Fitting an antibody to a LysM protein

A tryptophan on a short helix is the landmark of this site, with acidic side chains, lysines and polar loops around it. The target is a LysM peptidoglycan-binding domain-containing protein from Bacteroidia, possibly just one part of it, and the binder is an antibody Fv. Every structure and outcome here comes from computer prediction, and none is measured.

Target: MNSVVVKKGETLLQISKKYGCSIEDLKNWNNLKGNNIKINQRLVVSRSNSSKDTTTVQEKSTKGKLKYYTVKEGDTLWEIAQQFDGVTVEDIKRLNNLKNNKIQKGQRLKIQVIN

Starting binder: VH: QVQLQESGPGLVKPSETLSLTCTVSGGSLLTRRVQWGWIRQPPGKGLEWIGSINHSGRTNYNPSLKSRVTISVDTSKNQFSLKMNSMTAADTAVYYCARIKLIRDDDSSGSEAVYFLYWGQGTLVTVSS VL: QSALTQPPSVSGAPGQRVAISCTGSSANINDDYGVHWYQQLPRTAPKLLIYGNNKRPSGVPDRFSGSQSGTSASLVITGLQPEDEADYFCQSLDSSGNGLVFGTGTKVTVL

Predicted starting complex, target first:
Amino acid sequence: MNSVVVKKGETLLQISKKYGCSIEDLKNWNNLKGNNIKINQRLVVSRSNSSKDTTTVQEKSTKGKLKYYTVKEGDTLWEIAQQFDGVTVEDIKRLNNLKNNKIQKGQRLKIQVIN
Amino acid sequence: QVQLQESGPGLVKPSETLSLTCTVSGGSLLTRRVQWGWIRQPPGKGLEWIGSINHSGRTNYNPSLKSRVTISVDTSKNQFSLKMNSMTAADTAVYYCARIKLIRDDDSSGSEAVYFLYWGQGTLVTVSS
Amino acid sequence: QSALTQPPSVSGAPGQRVAISCTGSSANINDDYGVHWYQQLPRTAPKLLIYGNNKRPSGVPDRFSGSQSGTSASLVITGLQPEDEADYFCQSLDSSGNGLVFGTGTKVTVL
Repeated sequence: MNSVVVKKGETLLQISKKYGCSIEDLKNWNNLKGNNIKINQRLVVSRSNSSKDTTTVQEKSTKGKLKYYTVKEGDTLWEIAQQFDGVTVEDIKRLNNLKNNKIQKGQRLKIQVIN
Repeated sequence: QVQLQESGPGLVKPSETLSLTCTVSGGSLLTRRVQWGWIRQPPGKGLEWIGSINHSGRTNYNPSLKSRVTISVDTSKNQFSLKMNSMTAADTAVYYCARIKLIRDDDSSGSEAVYFLYWGQGTLVTVSS
Repeated sequence: QSALTQPPSVSGAPGQRVAISCTGSSANINDDYGVHWYQQLPRTAPKLLIYGNNKRPSGVPDRFSGSQSGTSASLVITGLQPEDEADYFCQSLDSSGNGLVFGTGTKVTVL
């Protein structure tokens, strides 16, 4: 876990952008109830000090709800992904073993929704 | 022909909220297989997609801006809007609204295309103390 | 968080050929999503020039063409005209984040 010391004038938004995490992540890692942080406060900003891709291993480590989507005429994967919170086109393709974006009306797609 | 026109204040004070509206004519916000988007361009610099909204009100935001951006639609006025909180000098830019076209090639390729087909003229928003 | 890389500028004399590269990652330039190109004349909004790698909308001259291979795309202008002096941007979809991303932009100068 990496941490930083809050500098004068820094906000959760600035720190989240600087360290590549979300405000929600910062709050969860530091047990913050609101957006108030103090100068010299130590904040955990990372789960690891390595530069490895943190999204390849555990983006789906939390229990997710499996849903099925039936492709409609004219659907695109981009639009389908947007219907489910936190779901990307890559997530859908990986879960359904799609080699390309070829989908057909009536096809059932597995969708893994986190939470 | 679909036409888009941005409207809103050209000057915003630091820390305040930008509010812009895009009025659509010659087409409906309820059109399927399109989305309605906002893009910005700092003077002399490149283009940055802010976010988009579809006919049902579902939004998709640039992750780097998501925490301070809200896009909404008013179908009765055929308008969609942008609100961006906590403006700073770095947010000074020309703001464009645009119609995003979504197509899928159903033939052998299976490819998809998502692109900005119609653009408004843009409106300069200056963030100045 | 992905950007598409373009050369800052290219130039050519009238009648010549110029090419503009657009380089990305497998998440944002690949066979599944097309690369699109926009022309931006001075003090105007961008205008769609090429979509789906190589398709021209009605009204775009055939001296503009596009291609994609691997994680790169290219816009080619043949028979360069003075009115082609503009900024050119590529754009794609980043499938790993569902975001729409633009290239860094290329200024074309007609000598």

Binder residues carry HC (heavy chain) or LC (light chain), and unlabelled residues belong to the target. Numbering is sequential along each chain. The tryptophan is Trp78, and at the outset HC Gln35, HC Leu102, HC Val114, LC Leu93, LC Asn98 and LC Leu100 surround it. Each mutant is built on the running best and compared with it.

1. HC D106E with LC L93W is predicted to make the binder hold the target worse. HC Asp106 only grazes Lys102, while LC Leu93 rests against Trp78. The mutant yields no reliable pose, so its contacts are unknown. A second indole may crowd Trp78, but the edits cannot be separated. The starting design remains the running best.

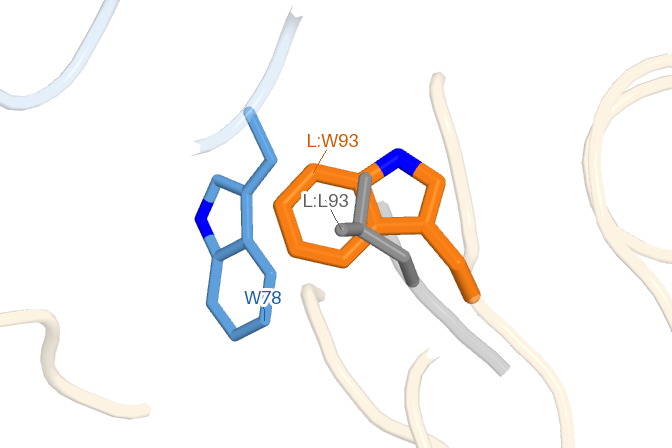
LC L93W beside Trp78, with the old side chain gray, the new one orange and the target blue. Only one of the repeated predictions is pictured each time, with dashes for its possible hydrogen bonds; only those that persist from model to model count as bonds in the text.

2. Next come LC S96L and LC N98E. Predicted verdict: neutral. LC Asn98 hydrogen-bonds with Trp78 and the backbone of Val87 and Val89, whereas the glutamate, whose side chain cannot donate such bonds, merely brushes Leu13. The pose moves, and LC Leu96 lies against Gln14 and Glu90, where serine had little contact. The new arrangement may offset the lost bonds. Neither edit is kept.

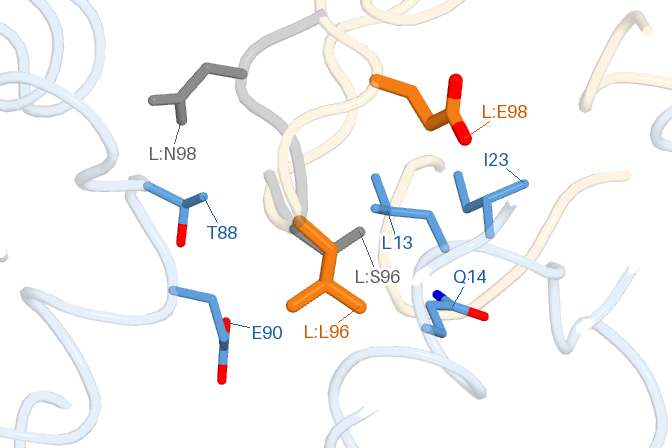
LC N98E and LC S96L near Leu13, Gln14, Thr88 and Glu90, with the old binder laid onto the new pose.

3. In a word, the prediction for HC Q35T, HC G110S and LC L100F is worse. HC Gln35 touches Trp78 and hydrogen-bonds to Gln82, LC Leu100 also touches Trp78, and HC Gly110 skims Asn101 and Lys102. No dependable pose emerges. Threonine may be too short or phenylalanine too bulky beside the indole. All three edits are dropped.

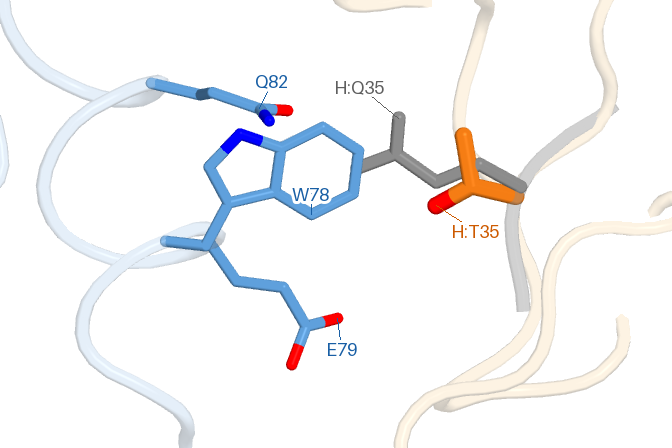
HC Q35T near Trp78, Glu79 and Gln82, with the mutant laid onto the earlier pose.

4. HC L102V with HC S109T improves predicted binding. Valine keeps the leucine's contacts with Trp78 and Glu79 and adds Thr76, so a compact, branched side chain seems to suit this spot. HC Thr109 lightly touches Asn101 and Lys102 as well as Asn100, and HC Arg58 gains a bond to the Gln83 backbone. The pair shares the credit and enters the running best.

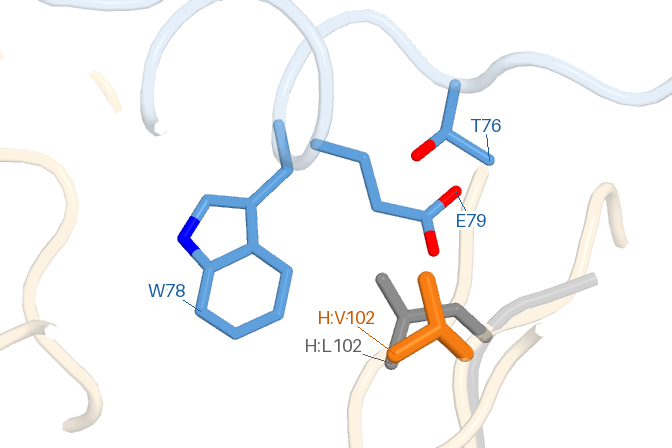
HC L102V beside Thr76, Trp78 and Glu79.

5. For HC R33H and HC V114A, the computed verdict is neutral. Histidine gives up the arginine's salt bridges to Asp75 and Glu79 and its bond to the Glu73 backbone, but hydrogen-bonds to Glu79 and the Gly74 backbone. Neighbouring HC Arg32 takes over the Asp75 bridge, which may compensate. Alanine still reaches Trp78, as valine did. The running best stands.

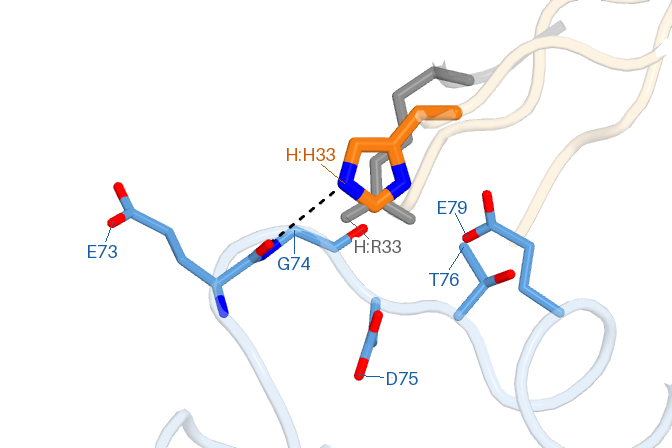
HC R33H beside Glu73, Gly74, Asp75 and Glu79.

6. HC R33H, now with LC D31P and LC D32N, sums up as better in the model. The histidine makes the same exchange as before. LC Asn32 stays against Asn100 and Asn101 but lacks the aspartate's Lys93 salt bridge and bonds to Asn101. LC position 31 has no lasting contact either way. Nearby, LC Tyr33 trades a bond to Asn101 for one to Glu90, and a backbone bond from LC Ser96 to Val89 replaces one from LC Ser95 to Glu90. Removing two negative charges may ease the approach to Glu90, though no edit is isolated. All three are kept.

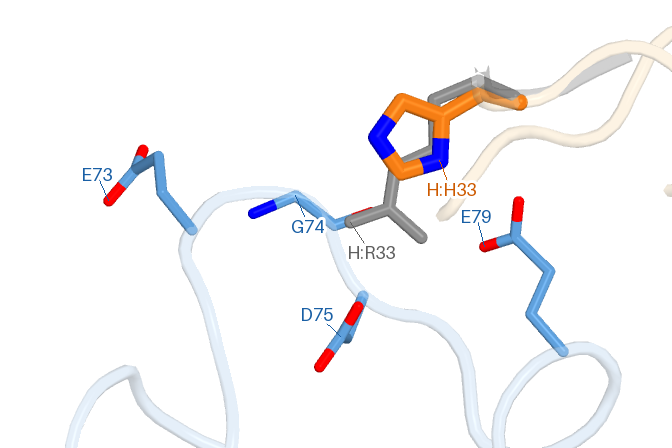
HC R33H near Gly74, Asp75 and Glu79, with the old binder laid onto the new pose.

7. With HC N60A, HC E112Y and LC L93M, the binder is expected to hold the target no differently. HC Ala60 still meets Gln82, and flexible LC Met93 still meets Trp78. HC Glu112 hydrogen-bonds to the backbone of Leu77 and Trp78; tyrosine loses those bonds but lays its ring against Thr76, Trp78 and Asn101. That surface, with new bonds elsewhere, may balance the loss. None is carried forward.

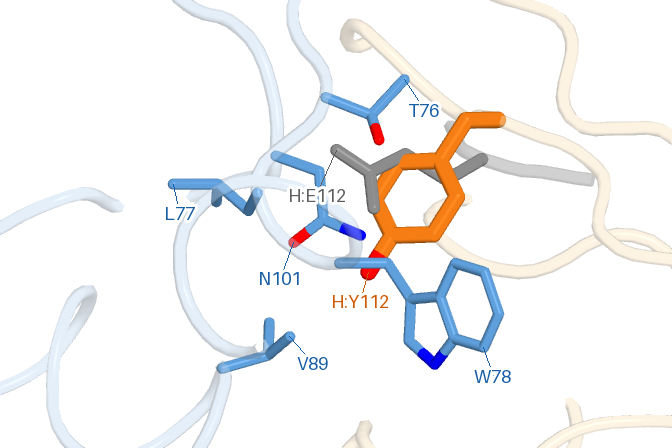
HC E112Y among Thr76, Leu77, Trp78 and Asn101.

8. HC V102T, HC D105E and HC S108D go in together. Modelled verdict: loss. Threonine keeps the valine's three partners but brings a hydroxyl to a spot that may prefer carbon. HC position 105 still makes no stable contact, and HC position 108 still only grazes Lys102. HC Thr109 loses backbone bonds to Asn101 and Lys102, suggesting a disturbed CDR-H3 loop. The edits are discarded.

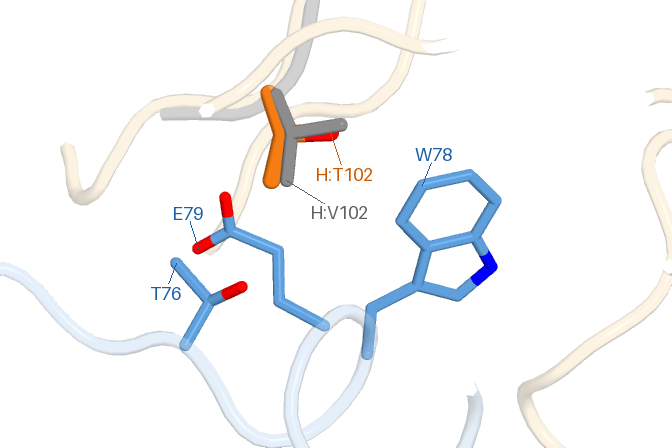
HC V102T near Thr76, Trp78 and Glu79, with the old binder laid onto the new pose.

9. One word for HC S108D, HC V114A and LC G97T, as predicted: better. HC Asp108 brushes Asn100 and Lys102, where its charge could help, although no salt bridge forms. HC Ala114 keeps the Trp78 contact. LC Thr97 skims Thr88, where glycine skimmed Trp78, Val89 and Glu90. LC Tyr33 returns from Glu90 to Asn101. Both HC edits appeared in earlier mutants that did not improve, so an edit's company matters. This mutant becomes the running best.

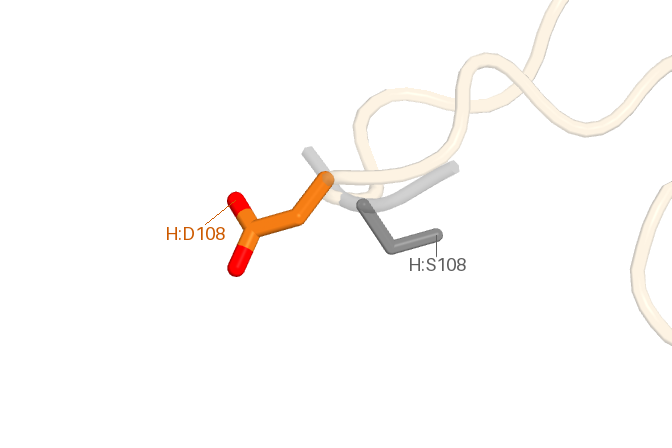
HC S108D, with no target residue close enough to be drawn.

10. HC G57R with LC N30S makes the binder hold the target better, by prediction. Neither position has a lasting target contact before or after. HC Arg32 gains a bond to the Glu73 backbone, while HC Arg58 loses one to Gln82. These contacts do not explain the gain. Both edits are kept.

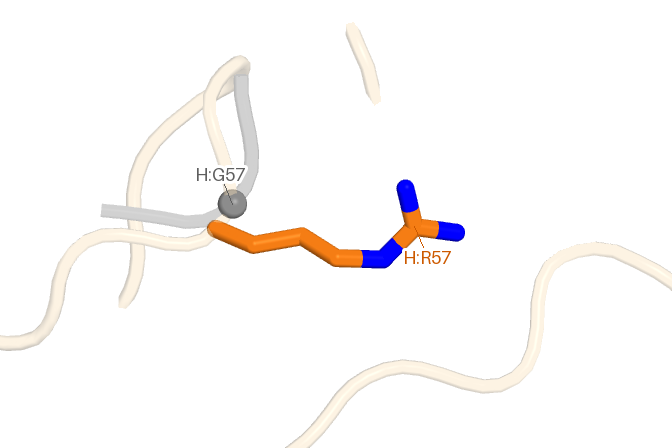
HC G57R, with no target residue near enough to show.

11. On HC R32K, HC G110T and HC E112N, the predicted verdict is a loss. HC Arg32 uses its branched guanidinium side chain in a salt bridge to Asp75 and also bonds to the Glu73 backbone; lysine, despite the same charge, only grazes Lys72. HC Asn112 retains the bonds to the Leu77 and Trp78 backbone but loses the one to Asn101 and the packing on Thr76 and Leu77. HC Thr110, like glycine, hardly touches the target. The cost plausibly lies in those lost contacts, and the running best is unchanged.

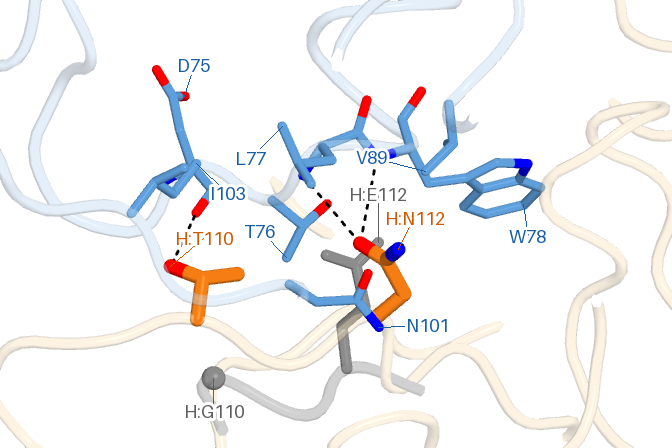
HC E112N and HC G110T near Thr76, Leu77, Trp78 and Asn101.

12. Summed up, HC H33N, HC Q35S and LC L100Y are predicted to be far worse. HC Asn33 loses the histidine's bond to Glu79 and most of its packing, and HC Ser35 reaches neither Trp78 nor Gln82. LC Tyr100 adds a hydrogen bond to Trp78, but HC Ala114 loses its contact with that residue and LC Asn98 its bond. Shrinking one wall of the pocket while enlarging another probably unseats the indole. Nothing is kept.

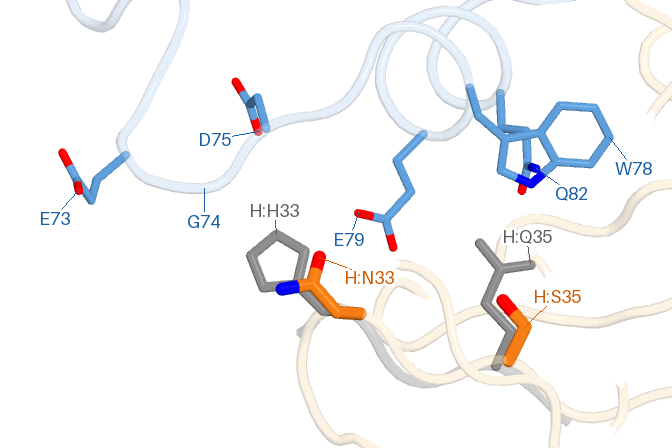
HC H33N and HC Q35S near Gly74, Trp78, Glu79 and Gln82.

13. HC N54Y, HC R58Y and HC E112T make predicted binding far weaker. HC Tyr54 loses the asparagine's bond to Gln82. HC Tyr58 lies against Gln82 and Gln83 but lacks the arginine's backbone bond to Gln82 and its Asp85 salt bridge, a role HC Lys66 picks up. HC Thr112 touches only Thr76, presumably too short to reach the backbone of Leu77 and Trp78. Polar anchors go in two places at once, and the edits are dropped.

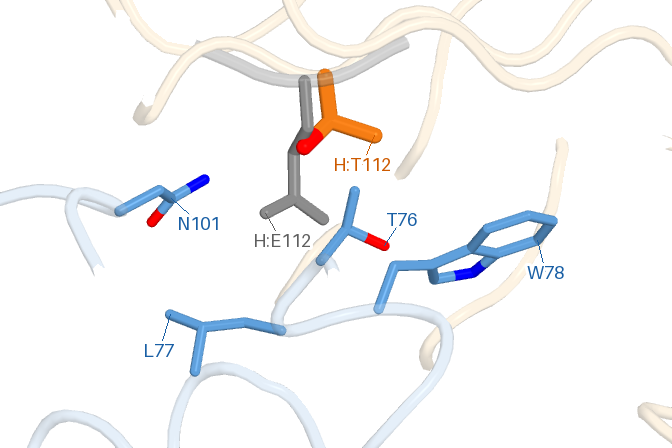
HC E112T near Thr76, Leu77, Trp78 and Asn101.

14. Take HC Q35L with HC A113S. Computed verdict: gain. Leucine gives up the glutamine's bond to Gln82 but stays against Trp78, and HC position 113 has no lasting contact either way. With threonine and serine both in losing mutants, HC position 35 seems to need enough length to reach the indole more than it needs a hydrogen bond. The leucine is not tested alone, and both edits join the running best.

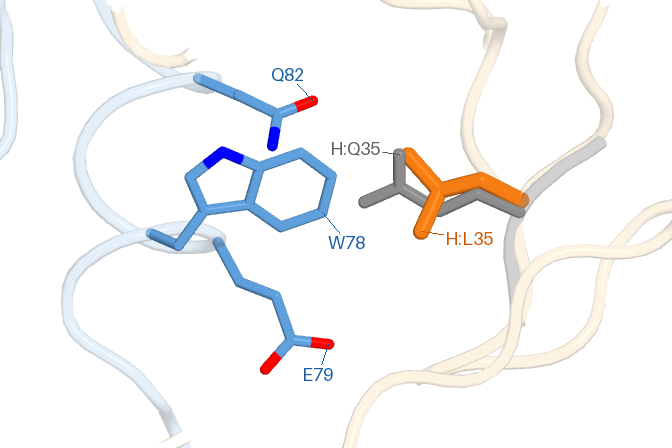
HC Q35L beside Trp78, Glu79 and Gln82.

15. For LC S95G with LC T97P, the model's short answer is far worse. Glycine keeps the backbone bonds to Val89 and Glu90 but loses the serine's packing on both and its additional bond to Glu90. LC Pro97 brushes Thr88, as threonine did. LC Asn98 loses its bond to Trp78, and LC Tyr33 its bond to Lys93. A flexible glycine and a rigid proline may together reshape CDR-L3. Neither is kept.

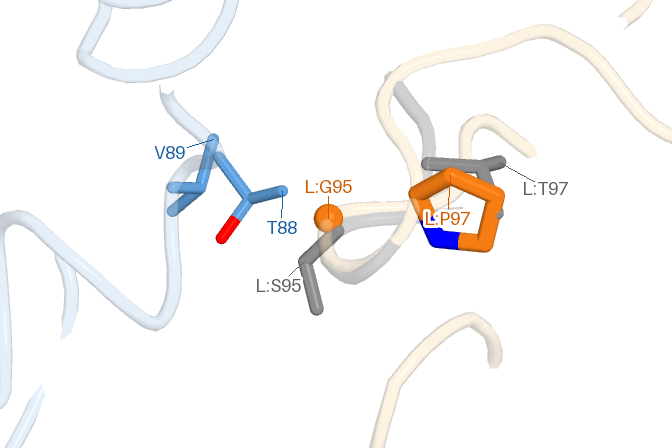
LC S95G and LC T97P near Thr88 and Val89, with the old binder laid onto the new pose.

16. HC R104Y with LC S96N lowers predicted binding. Tyrosine retains the arginine's contact with Thr76 and bond to the Ile103 backbone, and adds packing on Ile103. LC Asn96, like serine, only skims Thr88 and Glu90. More bonds appear elsewhere, so the contacts do not explain the loss; removing a positive charge near Asp75 is one possibility. The running best stays.

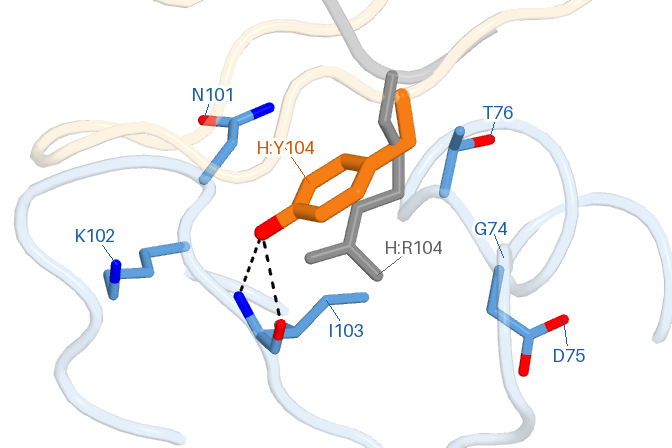
HC R104Y near Asp75, Thr76 and Ile103, with the old binder laid onto the new pose.

The best design overall is mutant 14, predicted to bind far better than the start, with a confidently modelled interface. It carries HC R33H, Q35L, G57R, L102V, S108D, S109T, A113S and V114A, and LC N30S, D31P, D32N and G97T.

Final binder: VH: QVQLQESGPGLVKPSETLSLTCTVSGGSLLTRHVLWGWIRQPPGKGLEWIGSINHSRRTNYNPSLKSRVTISVDTSKNQFSLKMNSMTAADTAVYYCARIKVIRDDDDTGSESAYFLYWGQGTLVTVSS VL: QSALTQPPSVSGAPGQRVAISCTGSSANISPNYGVHWYQQLPRTAPKLLIYGNNKRPSGVPDRFSGSQSGTSASLVITGLQPEDEADYFCQSLDSSTNGLVFGTGTKVTVL

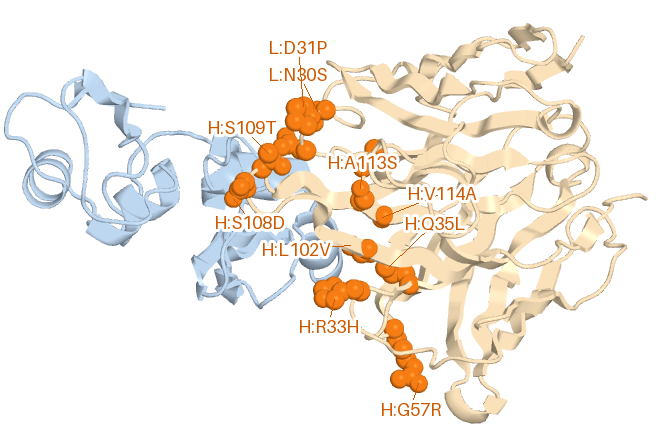
The whole final complex, with the target pale blue, the binder pale orange and the side chains that differ from the start as orange spheres.

What does this target want? Since edits always come in groups, these preferences are inferences. Above all, the predictions favor an aliphatic pocket for Trp78, made of HC Leu35, HC Val102, HC Ala114, LC Leu93 and LC Leu100. Around it they favor polar anchors: HC Arg32 for Asp75, HC His33 for Glu79, HC Arg58 for Asp85, HC Arg104 by the Ile103 backbone, and HC Glu112 for the backbone of Leu77 and Trp78. LC Ser95 and LC Asn98 hold the stretch from Val87 to Glu90, while LC Asn32 and LC Tyr33 cover Asn101.

The predictions disfavor mutants with aromatic rings at LC 93 or LC 100, short polar side chains at HC 35, threonine at HC 102, shortened side chains at HC 112, or replacements for the arginines at HC 32, HC 58 and HC 104. They also disfavor combining glycine at LC 95 with proline at LC 97.